A minibinder against an enoyl-CoA hydratase

A glutamate sits in a loop of the target, an enoyl-CoA hydratase from Actinomycetota, and is followed by an arginine and an isoleucine. Negative charge, positive charge and hydrophobic surface thus lie side by side, facing an 89-residue minibinder. All structures and binding changes here are computed by a model that judges predicted interfaces, and none is measured.

Target sequence: MRTLNAVDELRALVGERLGTSSWHEITQERIQAFADATEDWERIHVDPDRAAATPFGVTIAHGLFTLSLGPKFQYEVLEMNGHSLALNYGYDKVRWISPVKVGSRLRMSLDLLAHEPLEGGSIFRTRQHFEIEGQDKPACVAESLFAYFD

Starting binder: SAEEKLLALLKEVKANGGEISDELKEKIKAALKEIVKELLKDYDVDPEYGDQYGEMRINLRDGDTLYSVGVIANVPTSDILYFDVYTKD

Here is the predicted structure of the unmutated complex.
Amino acid sequence: MRTLNAVDELRALVGERLGTSSWHEITQERIQAFADATEDWERIHVDPDRAAATPFGVTIAHGLFTLSLGPKFQYEVLEMNGHSLALNYGYDKVRWISPVKVGSRLRMSLDLLAHEPLEGGSIFRTRQHFEIEGQDKPACVAESLFAYFD
Amino acid sequence: SAEEKLLALLKEVKANGGEISDELKEKIKAALKEIVKELLKDYDVDPEYGDQYGEMRINLRDGDTLYSVGVIANVPTSDILYFDVYTKD
């Protein structure tokens, strides 16, 4: 956990890794809950028998499920104090590199790439790097934009 | 066209009661690869990480029947990693 008490402290960390989360197991129950919530029941995600007949051998998580864990992982690595307001500003880029098999463990590293001024604050560009335990290639890489106001 | 080839193969799947032999599977993958290759011809992968995977759905209508194919492909090679066929009358 990196704890910062002013937005200027975050501005000073451009070019650094802010942290890496703990490992989180991706269970079939969690994948099913996401499928139900999004109404994306493609059989590769929710049907183990169908998935067993594929080169994957097991079900895989939706790519968007992996990305959706970003805020959870960010809360593990960054505590931001001393701001008046925070805004999830969006994403500039998202790429899904490797499928996440059921039973895999994921973690996220958060890199601070840049900041740009806003009235009364800054937009911070971060890289979210979602790692699968035991693999060199990541599950997902995203450039996430967060605004913090002084 | 690749779409016409795919449709013909999907009609064969329906005629077989949804059964897909190894030979038919390879023919379907080949037709899908042609379609996916055209769809991805201008797509740029992240130069740091290279190849990725794409999830997509292809819908082909023949009369009142909708043939829907869920596809996972390697990007940019267009190699087909998974497909699943759905039909709706």

Initially, target Glu42 meets binder Arg57, Tyr82 and Tyr86, while binder Asp84 pairs with target Arg43 and Arg50. Binder residues 43 to 53, mostly loop, cover a second patch around target Arg95, Ile97 and Lys137.

The first variant changes glutamine 52 to glutamate, glycine 54 to valine, proline 76 to serine and threonine 87 to isoleucine, and it seems from the prediction to bind more strongly than the starting design. Gln52 simply rests on target Ile97. Glu52 forms a backbone hydrogen bond with that residue, a hydrogen bond to target Ser98 and a salt bridge to target Lys137. The other positions make no lasting contact, so charge pairing is a plausible cause, though it is not isolated. All four mutations are carried forward.

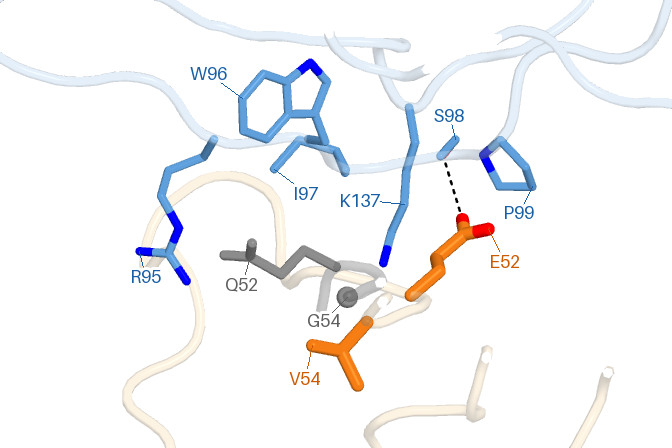
Glutamine 52 to glutamate and glycine 54 to valine near target Ile97, Ser98 and Lys137, with old side chains gray, new ones orange and target residues blue. Dashes in these pictures mark polar contacts in a single prediction; the text goes by what most predictions agree on, which may be fewer bonds.

The binder is changed by valine 45 to tryptophan, glutamate 52 to leucine and tyrosine 82 to glutamate. What follows for predicted binding is severe impairment. The model cannot place this variant reliably. Leucine cannot keep the salt bridge to target Lys137, and Glu82 would set a negative charge where tyrosine donates a hydrogen bond to target Glu42, so either may contribute.

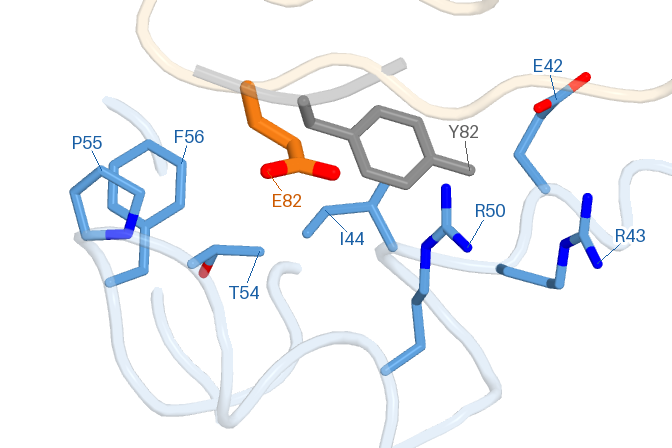
Tyrosine 82 to glutamate, with target Glu42, Ile44 and Thr54.

Introduced into the best design so far, glycine 70 to histidine produces a large loss in predicted binding. Gly70, in the second strand, only grazes target Glu42, whereas histidine presses against it and forms a hydrogen bond. Binder Tyr82 loses its own bond to that glutamate, and some loop contacts disappear. The added ring probably crowds a target residue that is already well served.

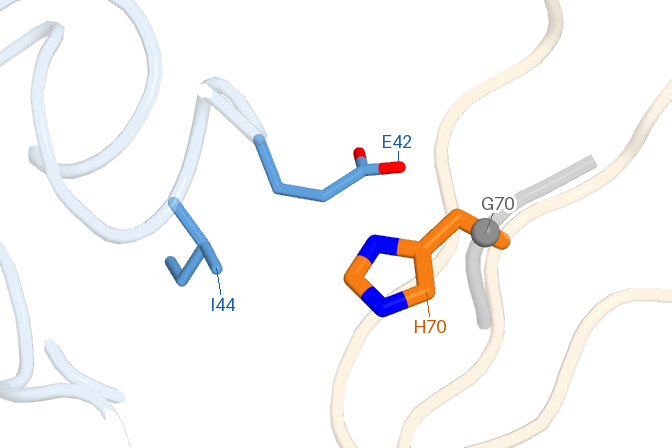
Glycine 70 to histidine, with target Glu42 and Ile44.

Against the best design so far, a variant with tyrosine 49 to phenylalanine, tyrosine 53 to asparagine, arginine 57 to glutamate and leucine 81 to isoleucine loses heavily on predicted affinity. No dependable complex emerges. Asparagine lacks the ring that Tyr53 lays across target Trp96 to Pro99, and Glu57 would turn a salt bridge with target Glu42 into repulsion. Both are likely costs, but they cannot be separated.

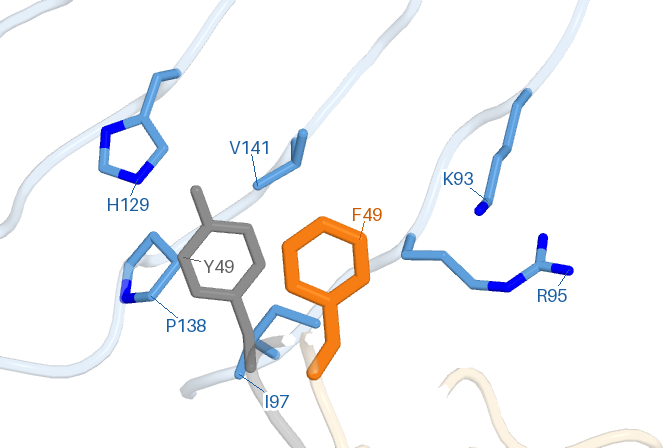
Tyrosine 49 to phenylalanine, with target Ile97, His129, Pro138 and Val141.

In the model, glutamate 52 to leucine alone seems to bind less strongly than the best design so far. Leucine keeps the backbone bond to target Ile97 and still lies against target Lys137, but it gives up the salt bridge and the hydrogen bond to target Ser98. This suggests that the carboxylate supplies something that bulk cannot.

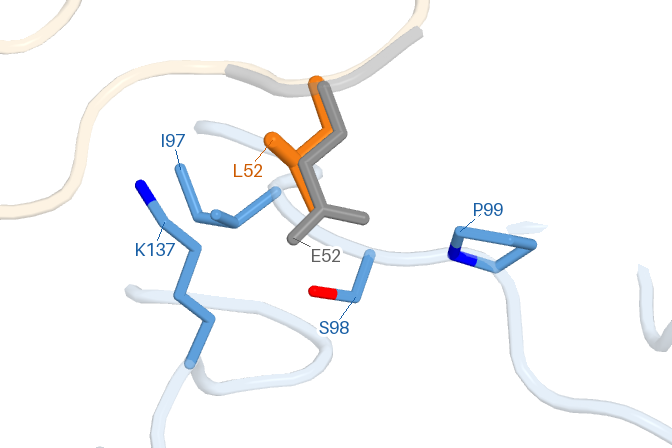
Glutamate 52 to leucine, with target Ile97, Ser98 and Lys137.

The binder next takes aspartate 44 to tyrosine, valine 45 to tryptophan, glutamate 52 to arginine and aspartate 84 to proline. The computed result is greatly impaired binding, with the binder's position left uncertain. Arg52 would face the like charge of target Lys137. Pro84 cannot pair with target Arg43 and Arg50 and, lacking a backbone amide hydrogen, may also disturb the third strand.

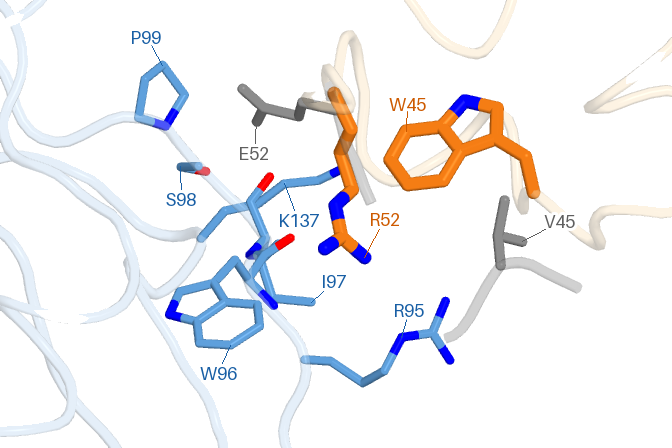
Glutamate 52 to arginine and valine 45 to tryptophan, laid onto the earlier design's pose, with target Arg95, Ile97 and Lys137.

Placed in the best design so far, tyrosine 43 to lysine produces a steep loss in modelled binding. The loop tyrosine only brushes target Arg95, but lysine brings a positive charge close to it. Binder Asp44 loses its backbone bond to that arginine, and binder Asp46 leaves target Ile97. Repulsion appears to rearrange the loop, and new salt bridges from binder Asp51 and Glu52 do not compensate.

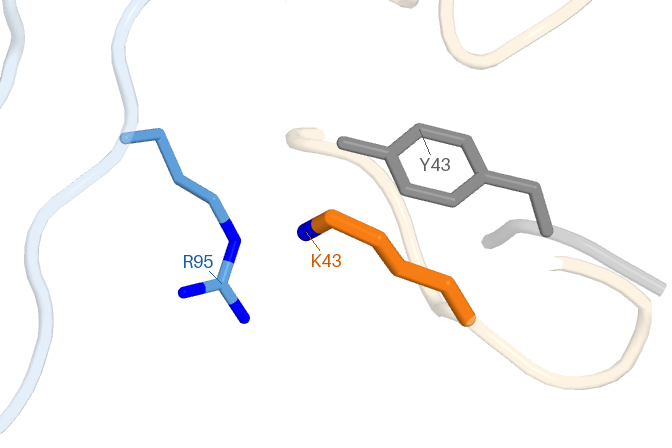
Tyrosine 43 to lysine, with target Arg95.

Compared with the best design so far, the aspartate 46 to glutamate variant loses on predicted affinity. The longer side chain keeps the salt bridge to target Lys93 but no longer touches target Ile97. Despite some gains elsewhere, the surrounding loop loses backbone hydrogen bonds to target Arg95 and Lys137. The extra methylene probably preserves the charge pair at the expense of the loop's fit.

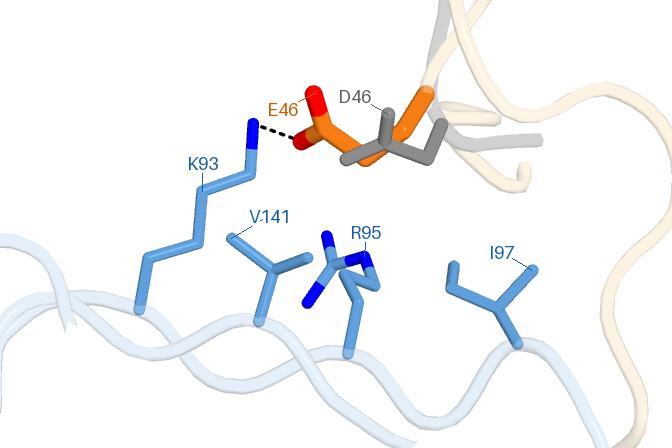
Aspartate 46 to glutamate, with target Lys93, Arg95 and Ile97.

A variant with tyrosine 43 to phenylalanine, valine 45 to aspartate and glutamate 52 to aspartate appears in the model to bind far less strongly than the best design so far. Positions 43 and 45 remain at the fringe of target Arg95. Asp52 keeps the glutamate's polar bonds but no longer lies along target Lys137. These small differences do not explain so large a loss.

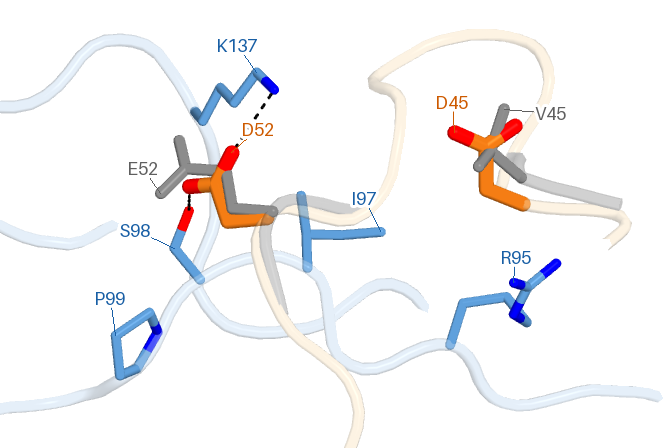
Glutamate 52 to aspartate and valine 45 to aspartate, with target Arg95, Ser98 and Lys137.

The binder is changed by aspartate 84 to glutamate. What follows for predicted binding is no net effect. Either acid bridges target Arg43 and Arg50, and glutamate also avoids the close approach to target Glu42. Long, flexible arginines can presumably accommodate either length. The design keeps Asp84.

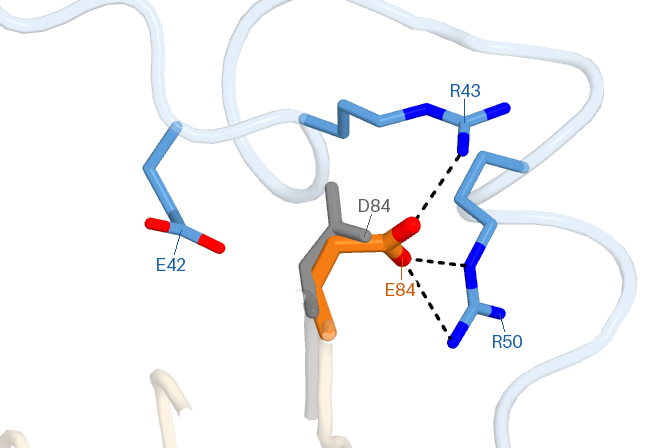
Aspartate 84 to glutamate, with target Glu42, Arg43 and Arg50.

Introduced together into the best design so far, aspartate 44 to tyrosine, aspartate 46 to tryptophan, tyrosine 53 to lysine and aspartate 84 to glutamine produce a large loss in computed binding. The predicted arrangement is too uncertain to read. The mutations remove the acidic partners of target Lys93, Arg43 and Arg50, along with the ring covering target Trp96, so both patches probably suffer.

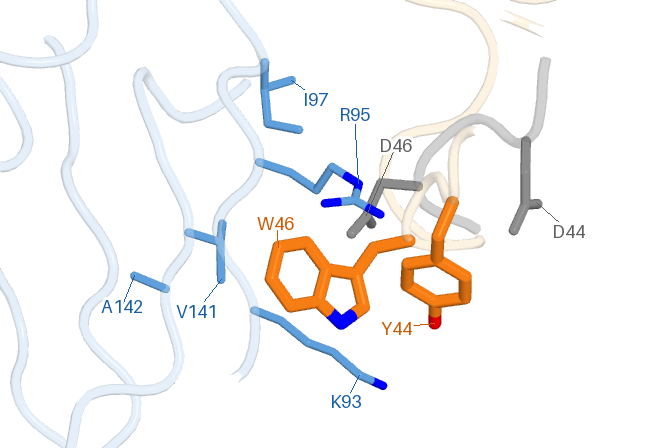
Aspartate 46 to tryptophan and aspartate 44 to tyrosine, with target Lys93, Arg95 and Ile97.

Against the best design so far, a variant with tyrosine 49 to arginine, glutamate 55 to aspartate, tyrosine 82 to arginine and phenylalanine 83 to valine loses by a wide margin on expected affinity. It finds no convincing seat on the target. Tyr49 had covered target Ile97, Pro138 and Val141, and Tyr82 had covered target Ile44. Such nonpolar surfaces are likely to suit aromatic rings better than charged groups.

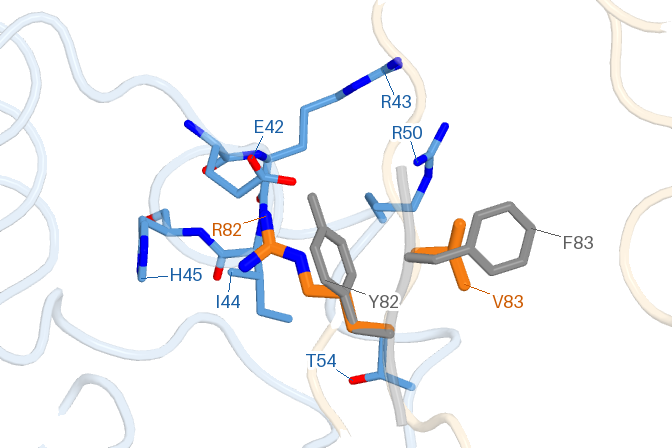
Tyrosine 82 to arginine and phenylalanine 83 to valine, laid onto the earlier design's pose, with target Glu42, Ile44 and Arg50.

With lysine 25 to glutamate, valine 45 to tyrosine and glycine 50 to arginine, the binder seems from the prediction to bind more strongly than the best design so far. Position 25, in the second helix, has no stable target contact, and Tyr45 skims target Arg95 as valine did. The new arginine keeps the glycine's backbone bond to target Lys137. Binder Tyr43 gains a hydrogen bond to target Arg95 while binder Tyr49 loses its backbone bond to target Lys137, so the contacts offer no clear explanation. All three mutations are carried forward.

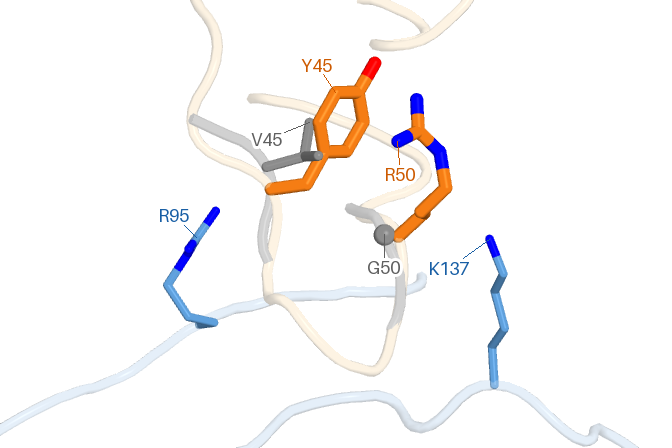
Glycine 50 to arginine and valine 45 to tyrosine, with target Arg95 and Lys137.

The binder is then changed by tyrosine 82 to phenylalanine, and the predicted consequence is impaired binding. The ring still sits against target Ile44, Arg50 and Thr54, but the hydrogen bonds to target Glu42 and the backbone of target Arg43 are gone. Since only the hydroxyl is removed, its bonding very likely accounts for the difference.

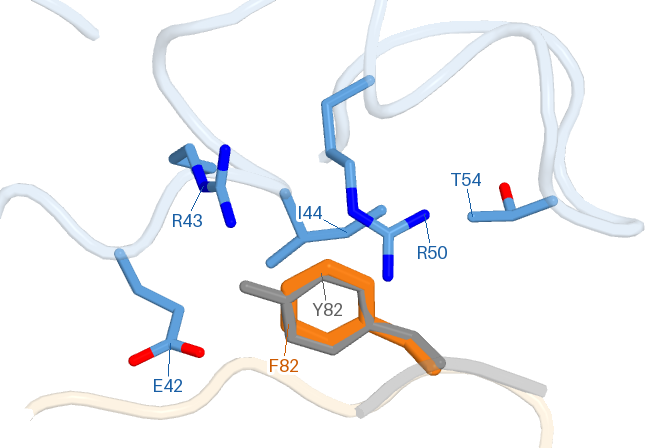
Tyrosine 82 to phenylalanine, with target Glu42, Arg43 and Ile44.

Added to the best design so far, tyrosine 43 to histidine, proline 47 to glutamine and glutamate 52 to aspartate produce a large loss in modelled binding. His43 does not keep the hydrogen bond to target Arg95. Asp52 forms a salt bridge with target Lys137 but loses the glutamate's packing against that residue and target Ser98. Gln47 makes no lasting contact, and replacing proline may loosen the loop. No single cause stands out.

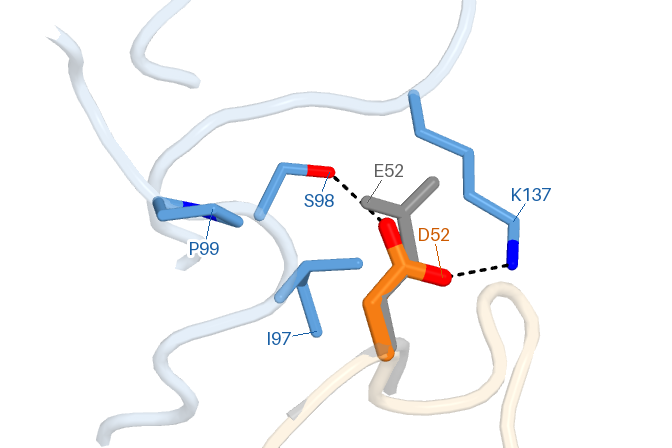
Glutamate 52 to aspartate, with target Ile97, Ser98 and Lys137.

Against the best design so far, the arginine 57 to lysine variant wins on predicted affinity. Both side chains reach from the first strand to form a salt bridge with target Glu42. The contacts change at the other patch, where binder Asp44 gains a salt bridge to target Arg95, binder Tyr43 switches to target Lys93, and binder Tyr49 trades target His129 for Arg95. The smaller amine may fit better among the groups around Glu42 and let the binder settle differently. The mutation is carried forward.

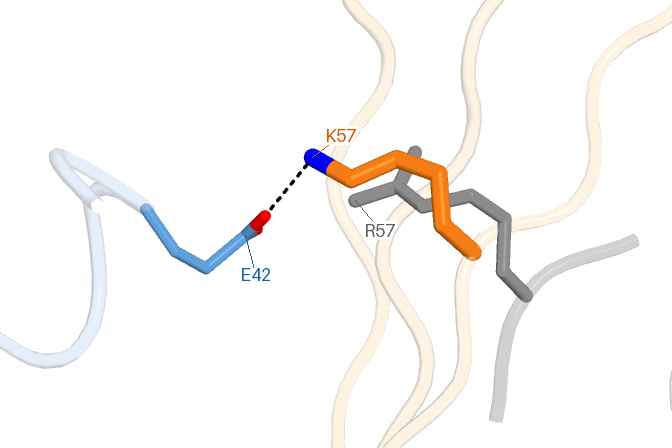
Arginine 57 to lysine, with target Glu42.

A variant with tyrosine 82 to valine, aspartate 84 to isoleucine and tyrosine 86 to aspartate seems, as modelled, to bind less strongly than the best design so far. Val82 touches target Thr54 and Phe56, Ile84 leans on target Arg43, Ile44 and Thr54, and Asp86 pairs with target Arg43. These contacts apparently cannot replace the tyrosine hydrogen bonds to target Glu42 and the salt bridges of Asp84.

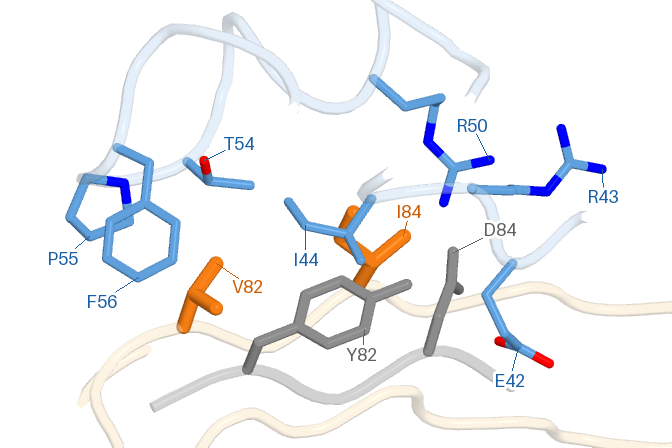
Tyrosine 82 to valine and aspartate 84 to isoleucine, with target Arg43, Ile44, Thr54 and Phe56.

The binder is changed by lysine 5 to glutamate, lysine 57 to serine and tyrosine 82 to tryptophan. What follows for computed binding is severe impairment. Position 5, in the first helix, makes no lasting contact either way. Ser57 loses the salt bridge to target Glu42, and Trp82 covers target Ile44 and Thr54 without bonding to that glutamate. Depriving the carboxylate of partners is a likely cause.

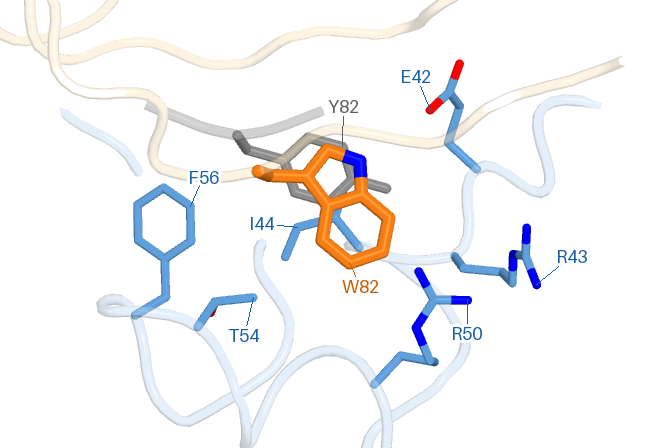
Tyrosine 82 to tryptophan, with target Glu42, Ile44, Arg50 and Thr54.

The best design overall is the arginine 57 to lysine variant, which also carries Glu25, Tyr45, Arg50, Glu52, Val54, Ser76 and Ile87. Its interface is modelled with confidence, and it is predicted to bind far more strongly than the starting design.

Final binder: SAEEKLLALLKEVKANGGEISDELEEKIKAALKEIVKELLKDYDYDPEYRDEYVEMKINLRDGDTLYSVGVIANVSTSDILYFDVYIKD

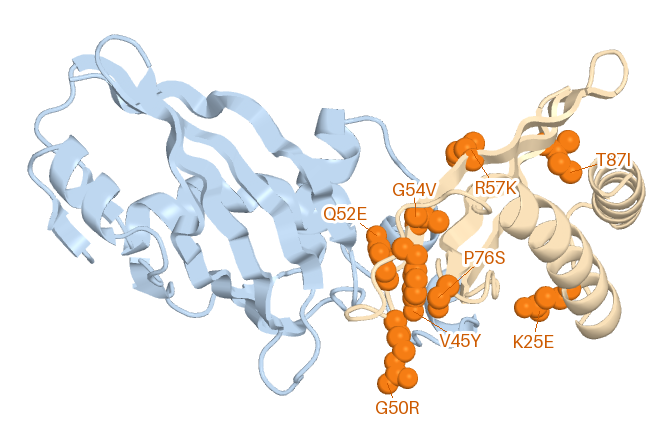
The whole final complex, with the target pale blue, the binder pale orange and side chains that differ from the start as orange spheres.

The predictions favor a binder that surrounds target Glu42 with hydrogen-bond donors, namely lysine at position 57 and tyrosines at 82 and 86, while glycine at 70 leaves them room. Binder position 84 suits an acid of either length, facing target Arg43 and Arg50.

At the second patch, they favor aspartate over glutamate at binder position 46, and glutamate at 52, which pairs with target Lys137 in earlier models and Arg95 in the final one. Binder Tyr43 and Asp44 engage target Lys93 and Arg95, while binder Tyr49 and Tyr53 cover the surface around target Ile97. The evidence for positions 44, 49, 53 and 86 rests on contacts and combined mutations only. The predictions disfavor a positive charge at binder position 43, bulk at 70, a nonpolar side chain at 52 and loss of the hydroxyl at 82.